# Fitting an antibody to a helical face of a DUF305 protein

The target is a DUF305 domain-containing protein from the bacterial order Hyphomicrobiales.

Target sequence: MKKIIAALCISCASIGYSAAQNVNQNIVDKAQGAASAVSQTLSASSTALDKVNESMMKNMSVKMSGNADVDFIKMMLAHHKGAVDMAEVELQYGKDPEARKLAETIISAQQKEITEMQDWLKKHDSQ

The site is mostly helical. It runs from Ala48, Lys51 and Val52 across an acidic patch at Asp85 and Glu88 to Gln92 and Tyr93, then past a short loop to Arg100, Glu104 and Ile107. The binder is an antibody Fv.

Starting design: VH: EVQLVESGGGLVQPGGSLRLSCAASGFTFGNYGMHWVRQAPGKGLEWVAYINTESGLTYYADSVKGRFTISADTSKNTAYLQMNSLRAEDTAVYYCARALDLVRLLAMDYWGQGTLVTVSS VL: DIQMTQSPSSLSASVGDRVTITCRASQSIDDYLAWYQQKPGKAPKLLIYSASTLQSGVPSRFSGSRSGTDFTLTISSLQPEDFATYYCQQHFITPATFGQGTKVEIK

Predicted complex (target, then binder):
């Protein structure tokens, strides 16, 4: 995960000044302290979203069977589960009413599709 | 009948560890989230942790984050609370409780009887 | 974190009285509030969820309401078995915080 401090350091290239470097180091130290406190609060949700994204990407990396229908359903099932999990994280940490309402809509709609895809796989994988 | 039974409480020294279990029966375990809630002697209720038993996602109170781990084994219908680096202020009765669903309705409709954890030198 | 401020901390009332307990959230929690009853030595029991929805098996004398960030538990006619401590809890965002509790004693 990239920290704000790293991006700040990248943007400081090209003009060398010893007095500016001293001020930048003091600002960086203070920003690191503040970012660490804020990052601890926000990193719970960001950590959860990162884990969901990693799990979704892993699960979408299905071995292709050569059957387009089976491959689509398996990949889309993994995608939908990831989307539902992201929406869950939003409902546990998010405070904005509009984003939360969207998350609830995503869960409701995609949970129905997850059920349909699971049922489809039962019928076609058992054959 | 929905039942939740906690176990694993006891006396432990500061810095020690305990693992609590919450054995569930009478419902489809993976359809409901699970909470741990604690109550220090003579004090109010304090929420500790939550797990969505289907997604595996977990959430913690700041007072326990990094020290406690909630987990669930759906094949055994059991939730767990691994408690490490225990402190005197962790002394409490620990309850497991079932959420009404997995994500939205997290009110706790069934509770276990509680298991006492005492952290004392 | 969302603080849940319960008032009063305790109250005494007679059988038959209307009892009102208030819980204020430090920010908006929509309707994601539950009320619990706890008797000494027992686990809590869910009374109300979603601010105003009565849990199955809970007597109809219990009700919940919301006005903005203020939530109210009402017992319309207090009964002897209603001696207990009552807690509100928000589950809008993590951490899912409880109020400090209101002890109800019968005179």
């Amino acid at each position: 995960m990239k920290k704000i401090i790293a991006a700040l350091c990248i943007s400081c290239a090209s003009i060398g000044y010893s007095a500016a470097q001293n001020v930048n180091q003091n600002i960086v130290d203070k920003a690191q302290g503040a970012a660490s406190a804020v990052s601890q609060t926000l990193s719970a949700s960001s950590t959860a979203l990162d884990k969901v994204n990693e799990s979704m990407m892993k699960n979408m990396s299905v071995k292709m069977s050569g059957n387009a229908d089976v491959d689509f359903i398996k990949m889309m099932l993994a995608h939908h589960k990831g989307a539902v999990d992201m929406a869950e994280v939003e409902l546990q940490y998010g405070k904005d009413p509009e984003a939360r309402k969207l998350a609830e809509t995503i869960i409701s709609a995609q949970q129905k599709e997850i059920t349909e895809m699971q049922d489809w796989l039962k019928k076609h994988d058992s054959q | 009948e929905v039942q939740l039974v906690e176990s694993g409480g006891g006396l432990v020294q500061p810095g020690g560890s305990l693992r609590l279990s919450c054995a569930a029966s009478g419902f489809t375990f993976g359809n409901y989230g699970m909470h741990w809630v604690r109550q220090a002697p003579g004090k109010g209720l304090e929420w500790v942790a939550y797990i969505n038993t289907e997604s595996g996602l977990t959430y913690y109170a700041d007072s326990v984050k990094g020290r406690f781990t909630i987990s669930a084994d759906t094949s055994k219908n059991t939730a767990y609370l691994q408690m490490n680096s225990l402190r005197a202020e962790d002394t409490a009765v620990y309850y497991c409780a079932r959420a009404l669903d997995l994500v939205r309705l997290l009110a706790m409709d069934y509770w276990g009887q509680g298991t006492l954890v005492t952290v004392s030198s | 974190d969302i603080q849940m401020t319960q008032s009063p901390s305790s109250l005494s009332a007679s059988v038959g009285d209307r009892v009102t307990i208030t819980c204020r959230a430090s920010q908006s929690i929509d309707d994601y509030l539950a009320w619990y009853q706890q008797k000494p030595g027992k686990a809590p029991k869910l009374l109300i969820y979603s601010a105003s929805t009565l849990q199955s098996g809970v007597p109809s004398r219990f009700s919940g309401s919301r006005s903005g960030t203020d939530f109210t538990l009402t017992i319309s006619s207090l009964q002897p078995e209603d001696f207990a401590t009552y807690y509100c809890q928000q589950h809008f965002i993590t951490p899912a915080t409880f109020g400090q509790g209101t002890k109800v004693e019968i005179k």

The prefixes H: and L: mark the binder's heavy and light chains, each numbered sequentially, and residues without a prefix belong to the target. All structures and binding outcomes here are computed, not measured. Each variant is built on and compared with the reference, the best design up to that point.

## CDR-H2 and the acidic patch

The first variant is H:E54N/H:L102K. In the starting design, H:Glu54 sits close to the like charge of Asp85, while H:Leu102 in CDR-H3 has no steady contact. The new complex is predicted to be tighter, and it becomes the reference.

The pose shifts. H:Asn54 hydrogen-bonds to Asp85 and packs against Lys81, and H:Lys102 lies against Val84 and Ile107. H:Tyr50 gains a hydrogen bond to Glu88, and H:Asn52 gains one to Asp85. Swapping a repelling carboxylate for an amide donor plausibly helps, though the lysine may share the credit.

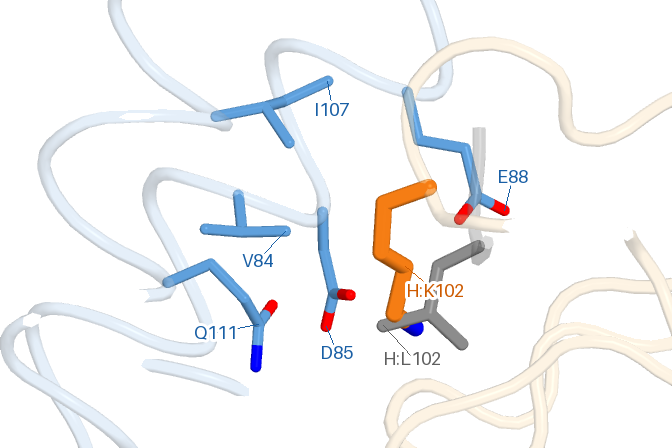
H:L102K near Val84, Glu88 and Ile107, with the old binder laid onto the new pose, the old side chain gray, the new one orange and target residues blue. Only one of the repeated predictions is pictured each time, with dashes for its possible hydrogen bonds; some don't hold up in repeat predictions, and the text doesn't count them.

Next comes H:L57F/H:L106V. H:Leu57 packs against Ala48, Lys51 and Val52, and H:Leu106 only grazes Gln92. The pair is predicted to impair binding severely.

The phenylalanine keeps the leucine's partners and adds Val89, while the valine still grazes Gln92. Elsewhere, H:Ser55 leaves Asp85 and L:Tyr32 loses its hydrogen bond to Arg100. The larger ring may nudge the binder out of register, but the local contacts do not explain so large a drop.

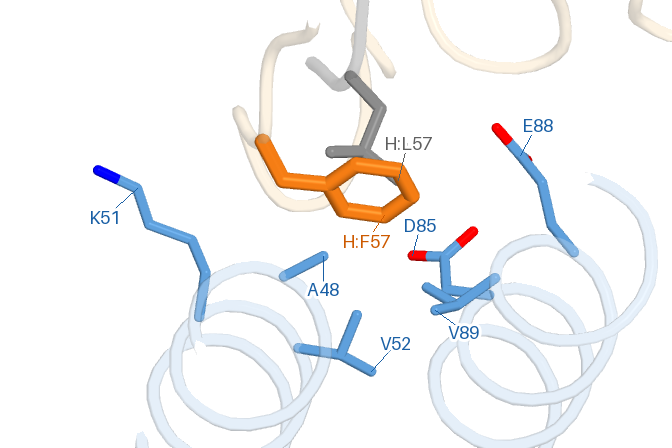
H:L57F beside Ala48, Lys51, Val52 and Val89.

H:Y50P/H:N54Y replaces the tyrosine that hydrogen-bonds to Glu88 and the asparagine that hydrogen-bonds to Asp85. With these replacements in place, predicted binding falls.

Proline makes no steady contact. H:Tyr54 still touches Lys81 but bonds to Asn59 instead of Asp85. Both acids lose a donor, which is the likely cost.

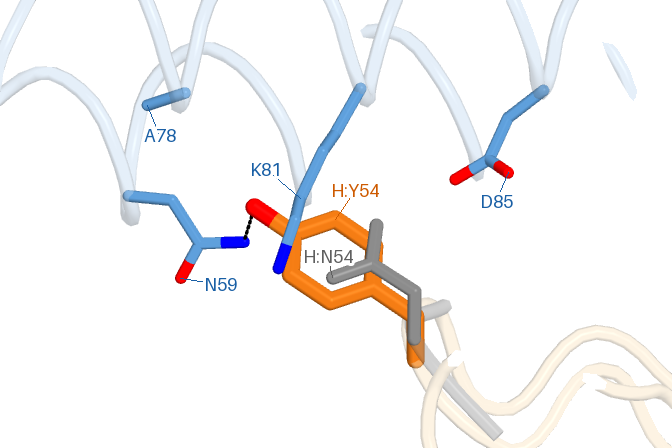
H:N54Y with Asn59, Lys81 and Asp85.

In H:N31Y/H:Y50S/H:S55R, the outgoing H:Asn31 brushes Gln111 and Gln118, H:Tyr50 holds Glu88, and H:Ser55 rests on Asp85. Computed affinity after these replacements is reduced.

None of the new side chains finds a steady partner. Serine is probably too short to reach Glu88 from position 50, and the arginine forms no salt bridge despite the acidic patch.

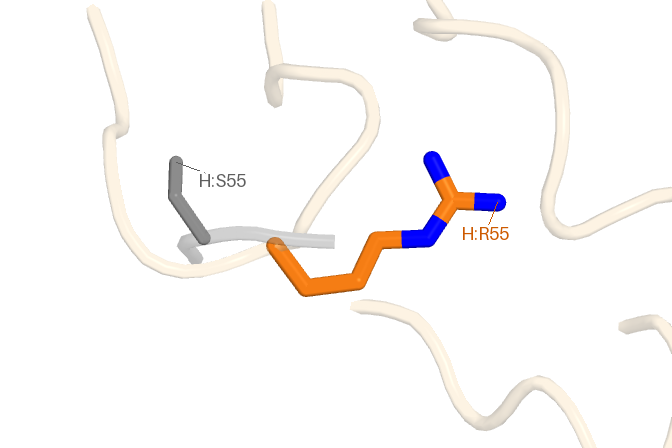
H:S55R, with the old binder laid onto the new pose and no target residue close enough to be drawn.

## Polar contacts on both chains

H:N54K/L:Y32E alters both ends of the site. H:Asn54 touches Lys81 and Asp85, while L:Tyr32 in CDR-L1 hydrogen-bonds to Arg100 and Glu104. What this does to predicted binding is weaken it greatly.

The model cannot place the binder with confidence, so any explanation is tentative. Each new charge would face a mixed neighborhood: lysine could be drawn to Asp85 yet repelled by Lys81, and glutamate drawn to Arg100 yet repelled by Glu104.

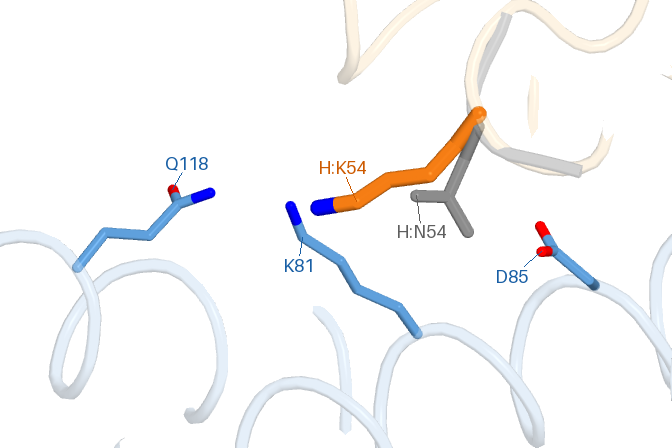
H:N54K near Lys81 and Asp85, with the variant laid onto the earlier design's pose.

Through H:N31Y/H:N54P/H:G56L, the binder changes at the marginal H:Asn31, at Asp85's partner H:Asn54, and at H:Gly56, which has no steady contact. Its predicted affinity falls steeply.

Again, no reliable pose emerges. Proline cannot donate a hydrogen bond, and adding it while removing a flexible glycine may distort the CDR-H2 turn.

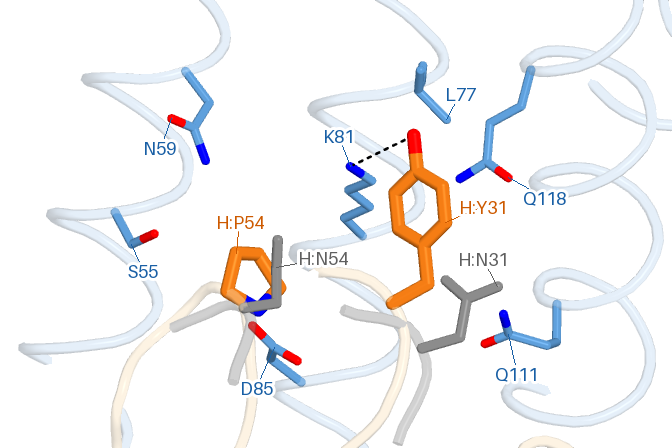
H:N54P and H:N31Y with Lys81, Asp85, Gln111 and Gln118.

In H:N52R/L:T94I, the original H:Asn52 hydrogen-bonds to Asp85 and Glu88. L:Thr94 in CDR-L3 packs on Gln92 and Tyr93 and pairs backbone to backbone with Gln92. The resulting complex is predicted to be looser than the reference.

Isoleucine preserves the threonine's contacts. Arginine forms a salt bridge with Glu88, but positions 52 and 54 no longer bond to Asp85. The compact asparagine seems to support a network that the longer side chain disturbs.

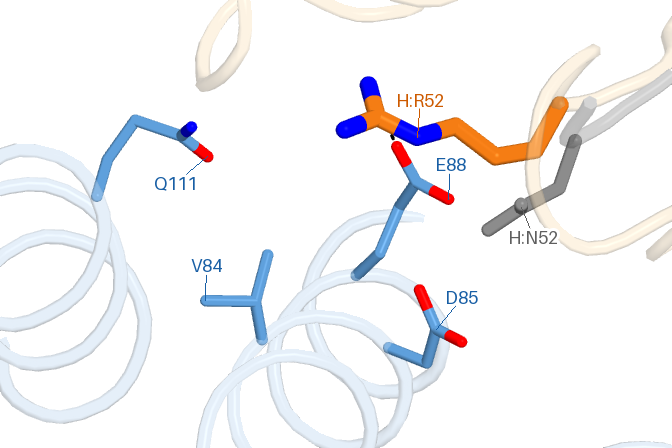
H:N52R beside Asp85 and Glu88.

H:N52A/H:Y59W/L:Y32F takes away H:Asn52 at the acidic patch, H:Tyr59 against Gln92 and Tyr93, and L:Tyr32 at Arg100 and Glu104. The combination is expected to impair binding badly.

Its placement on the target is uncertain. Alanine and phenylalanine lack the hydrogen-bonding groups of the side chains they replace, and tryptophan adds bulk. Any of these could be responsible.

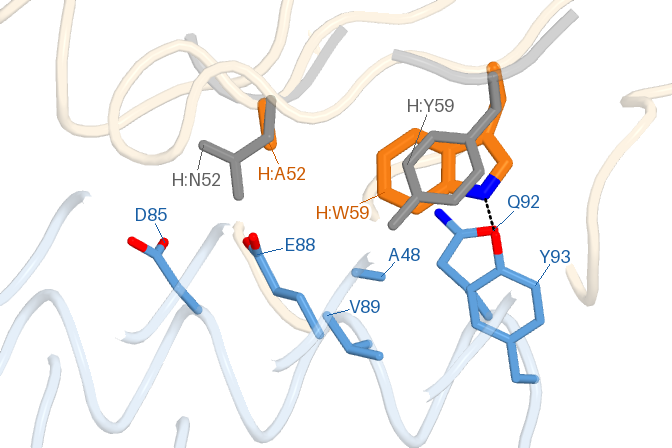
H:Y59W and H:N52A with Asp85, Glu88, Gln92 and Tyr93.

## Packing along the middle of the site

H:Y59R/L:I93N replaces two residues that both pack against Gln92 and Tyr93. With the pair in place, predicted binding drops sharply.

Arginine retains only Tyr93, and asparagine just skims Leu91 and Gln92. L:Tyr32 also loses its bond to Arg100. This surface appears to prefer a ring and a nonpolar branch to more polar substitutes.

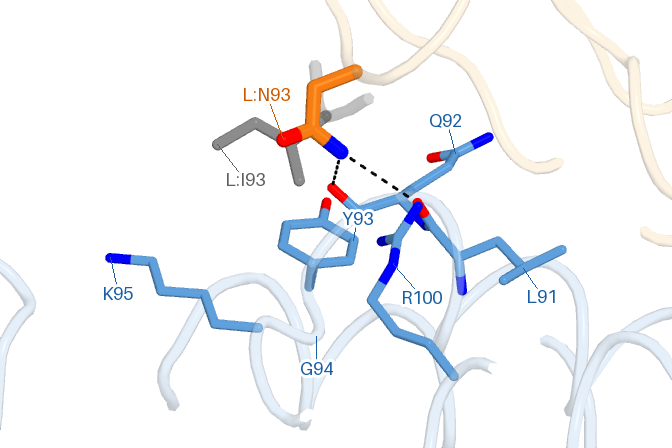
L:I93N near Leu91, Gln92 and Tyr93.

H:N52Y/H:G56K/H:L57I changes the asparagine linking Asp85 and Glu88, the noncontacting glycine, and the leucine on Ala48, Lys51 and Val52. Modelled affinity afterward is much reduced.

H:Tyr52 packs on Glu88 without a hydrogen bond, H:Lys56 finds no partner, and H:Ile57 keeps only Val52. H:Tyr50 lets go of Glu88 too. The loop probably suffers from losing polar anchoring and packing together.

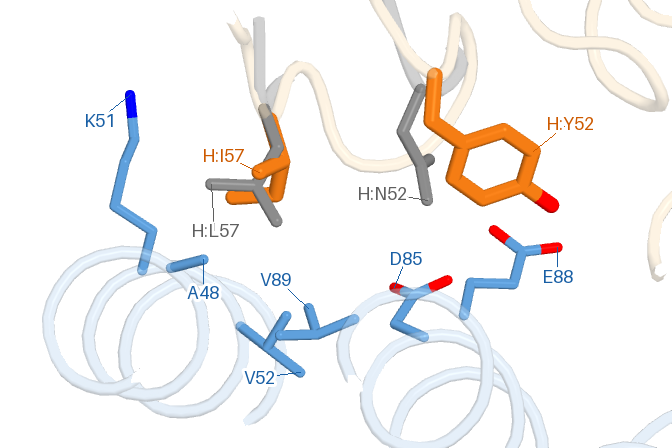
H:L57I and H:N52Y with Ala48, Lys51, Val52, Asp85 and Glu88.

## CDR-H3 and its surroundings

In H:V103N/L:F92E, the outgoing H:Val103 packs against Glu104 and Ile107. L:Phe92 lies against Lys95 and Arg100, with a backbone hydrogen bond to the arginine. The predicted effect on binding is to weaken it drastically.

No dependable pose is found. Although glutamate might seem a natural partner for basic residues, their long side chains also offer nonpolar surface to a ring. Giving up hydrophobic packing at both positions is a plausible cause.

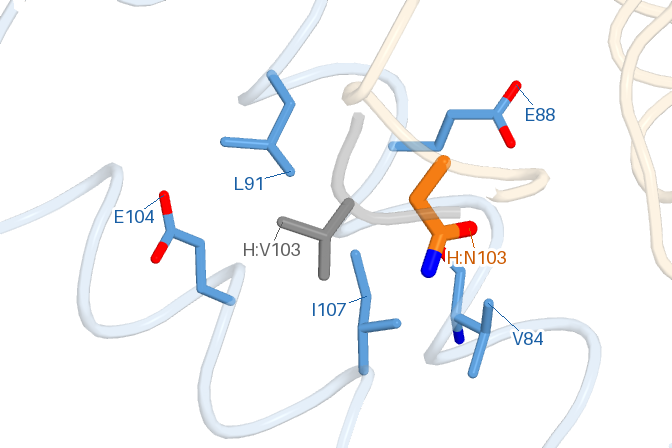
H:V103N near Glu104 and Ile107, with the variant laid onto the earlier design's pose.

H:N31D/H:L105P modifies the binder at the asparagine brushing Gln111 and Gln118 and at a leucine packed on Glu88 and Gln92. Predicted affinity rises, and this variant becomes the reference.

The aspartate has no steady contact, the proline keeps only Glu88, and H:Lys102 trades Ile107 for Gln111. These contacts do not account for the gain. Proline may stiffen CDR-H3 in a useful shape, but its effect cannot be separated from the aspartate's.

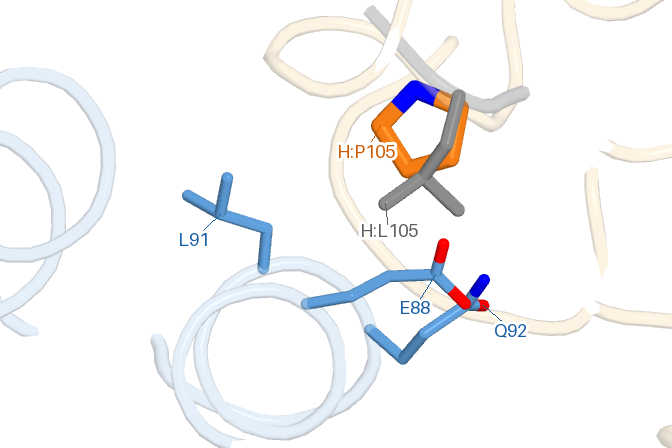
H:L105P beside Glu88, Leu91 and Gln92.

H:V103F/H:R104H/L:S52N replaces the valine on Glu104 and Ile107, along with two residues that have no steady contact in the reference. This complex is predicted to be tighter, and it takes over as the reference.

H:Phe103 keeps the valine's partners and extends to Ser108, while H:Pro105 picks up Leu91. Neither the histidine nor the asparagine engages the target steadily. Broader coverage by the ring is the most visible explanation, though it is not tested alone.

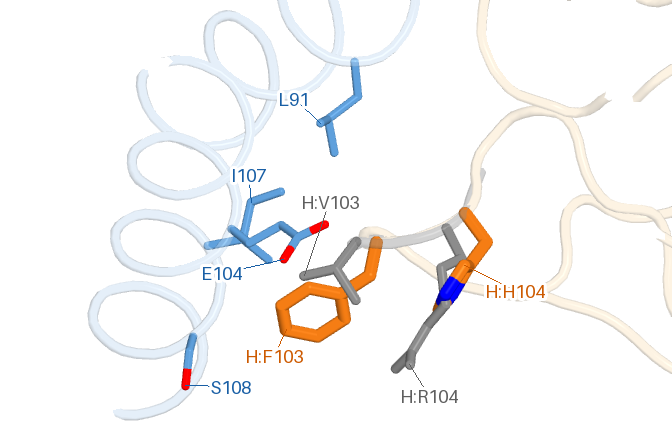
H:V103F and H:R104H with Leu91, Glu104, Ile107 and Ser108.

## The heavy chain around Asp85 and Glu88

H:Y50R/H:N54Y exchanges H:Tyr50, bonded to Glu88, and H:Asn54, bonded to Asp85. The pair is predicted to impair binding.

Arginine makes a salt bridge with Glu88 and a hydrogen bond to Gln92. H:Tyr54 again turns to Asn59 and Lys81, and H:Ser55 also loses Asp85. The new salt bridge apparently does not make up for the lost contacts.

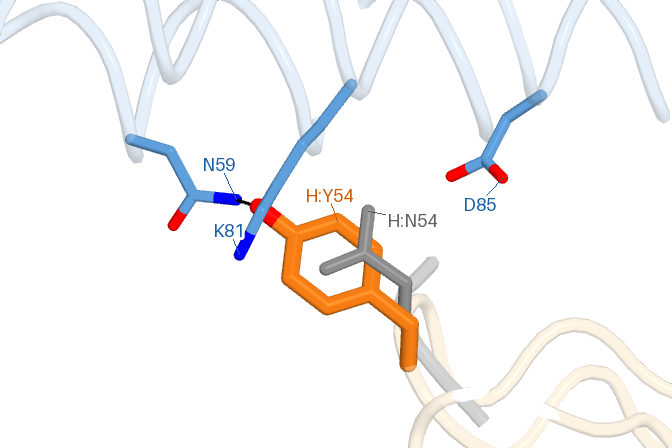
H:N54Y near Asn59, Lys81 and Asp85.

H:Y50F/H:N54S/H:L106P changes the same two donors, plus H:Leu106, which now packs on Gln92. With these in place, computed binding falls a long way.

The binder adopts a different pose. Phenylalanine and proline have no steady contacts, and serine only grazes the target's Ser55 and Asn59. This suggests that the hydroxyl of H:Tyr50 matters as well as its ring, although the other replacements could also drive the move.

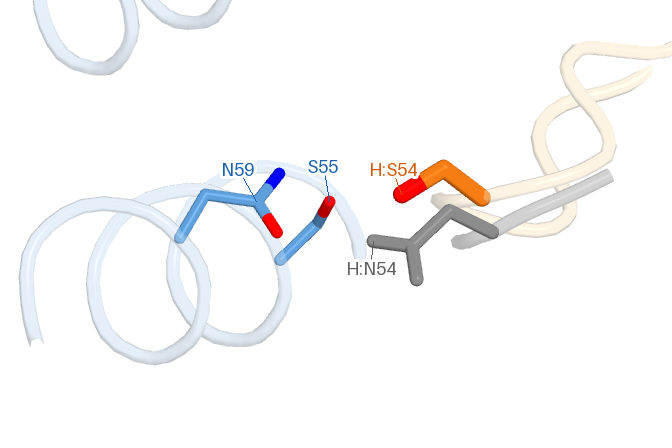
H:N54S near the target's Ser55 and Asn59, with the old binder laid onto the new pose.

H:Y50P/H:S55F/H:F103Y replaces the tyrosine on Glu88, the serine on Asp85, and the phenylalanine on Glu104, Ile107 and Ser108. Predicted affinity for the target is reduced.

H:Phe55 spreads over Lys51, Val52, Asp85 and Val89, H:Tyr103 adds a hydrogen bond to the Ser108 backbone, and H:Lys102 gains a salt bridge with Glu88. However, proline makes no steady contact, and H:Asn52 loses its bond to Asp85. Damage to that network probably outweighs the additions.

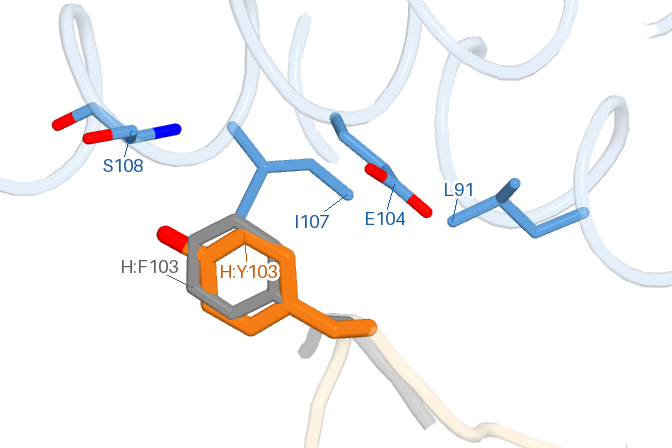
H:F103Y with Leu91, Glu104, Ile107 and Ser108.

## What this target wants from a binder

The best design carries H:E54N/H:L102K, H:N31D/H:L105P and H:V103F/H:R104H/L:S52N. It has a confidently modelled interface and is predicted to bind far better than the starting design.

Final design: VH: EVQLVESGGGLVQPGGSLRLSCAASGFTFGDYGMHWVRQAPGKGLEWVAYINTNSGLTYYADSVKGRFTISADTSKNTAYLQMNSLRAEDTAVYYCARALDKFHPLAMDYWGQGTLVTVSS VL: DIQMTQSPSSLSASVGDRVTITCRASQSIDDYLAWYQQKPGKAPKLLIYSANTLQSGVPSRFSGSRSGTDFTLTISSLQPEDFATYYCQQHFITPATFGQGTKVEIK

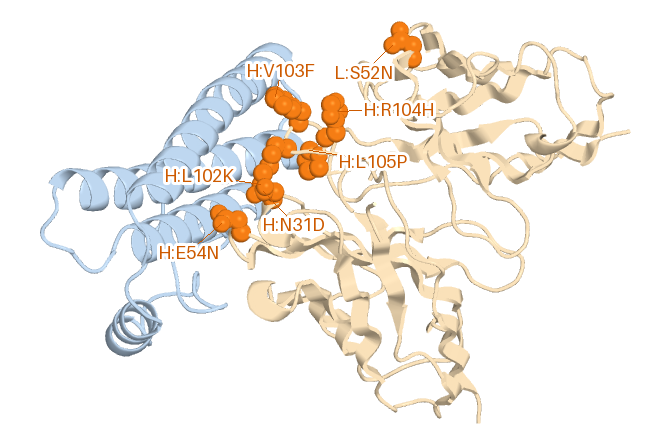
The whole final complex, with the target pale blue, the binder pale orange and the side chains that differ from the start shown as orange spheres.

The predictions favor neutral hydrogen-bond donors at the acidic patch: H:Tyr50 for Glu88, H:Asn54 for Asp85, and H:Asn52 between the acids. Every variant that replaces one of them fares worse, though always alongside other changes.

Around this core, they favor well-fitted packing. H:Leu57 covers Ala48 and Lys51, while H:Tyr59 and L:Ile93 cover Gln92 and Tyr93, next to the backbone bond from L:Thr94. In CDR-H3, the preferred combination puts H:Lys102 on Val84, H:Phe103 on Ile107 and H:Pro105 on Leu91. Around Arg100, it keeps the ring of L:Phe92 and the hydroxyl-bearing L:Tyr32.

The predictions argue against an acid facing Asp85, proline or extra bulk within the CDR-H2 network, and polar replacements for the hydrophobic contacts. On this surface, a new salt bridge is not expected to pay off if it comes at the expense of the hydrogen bonds to Asp85.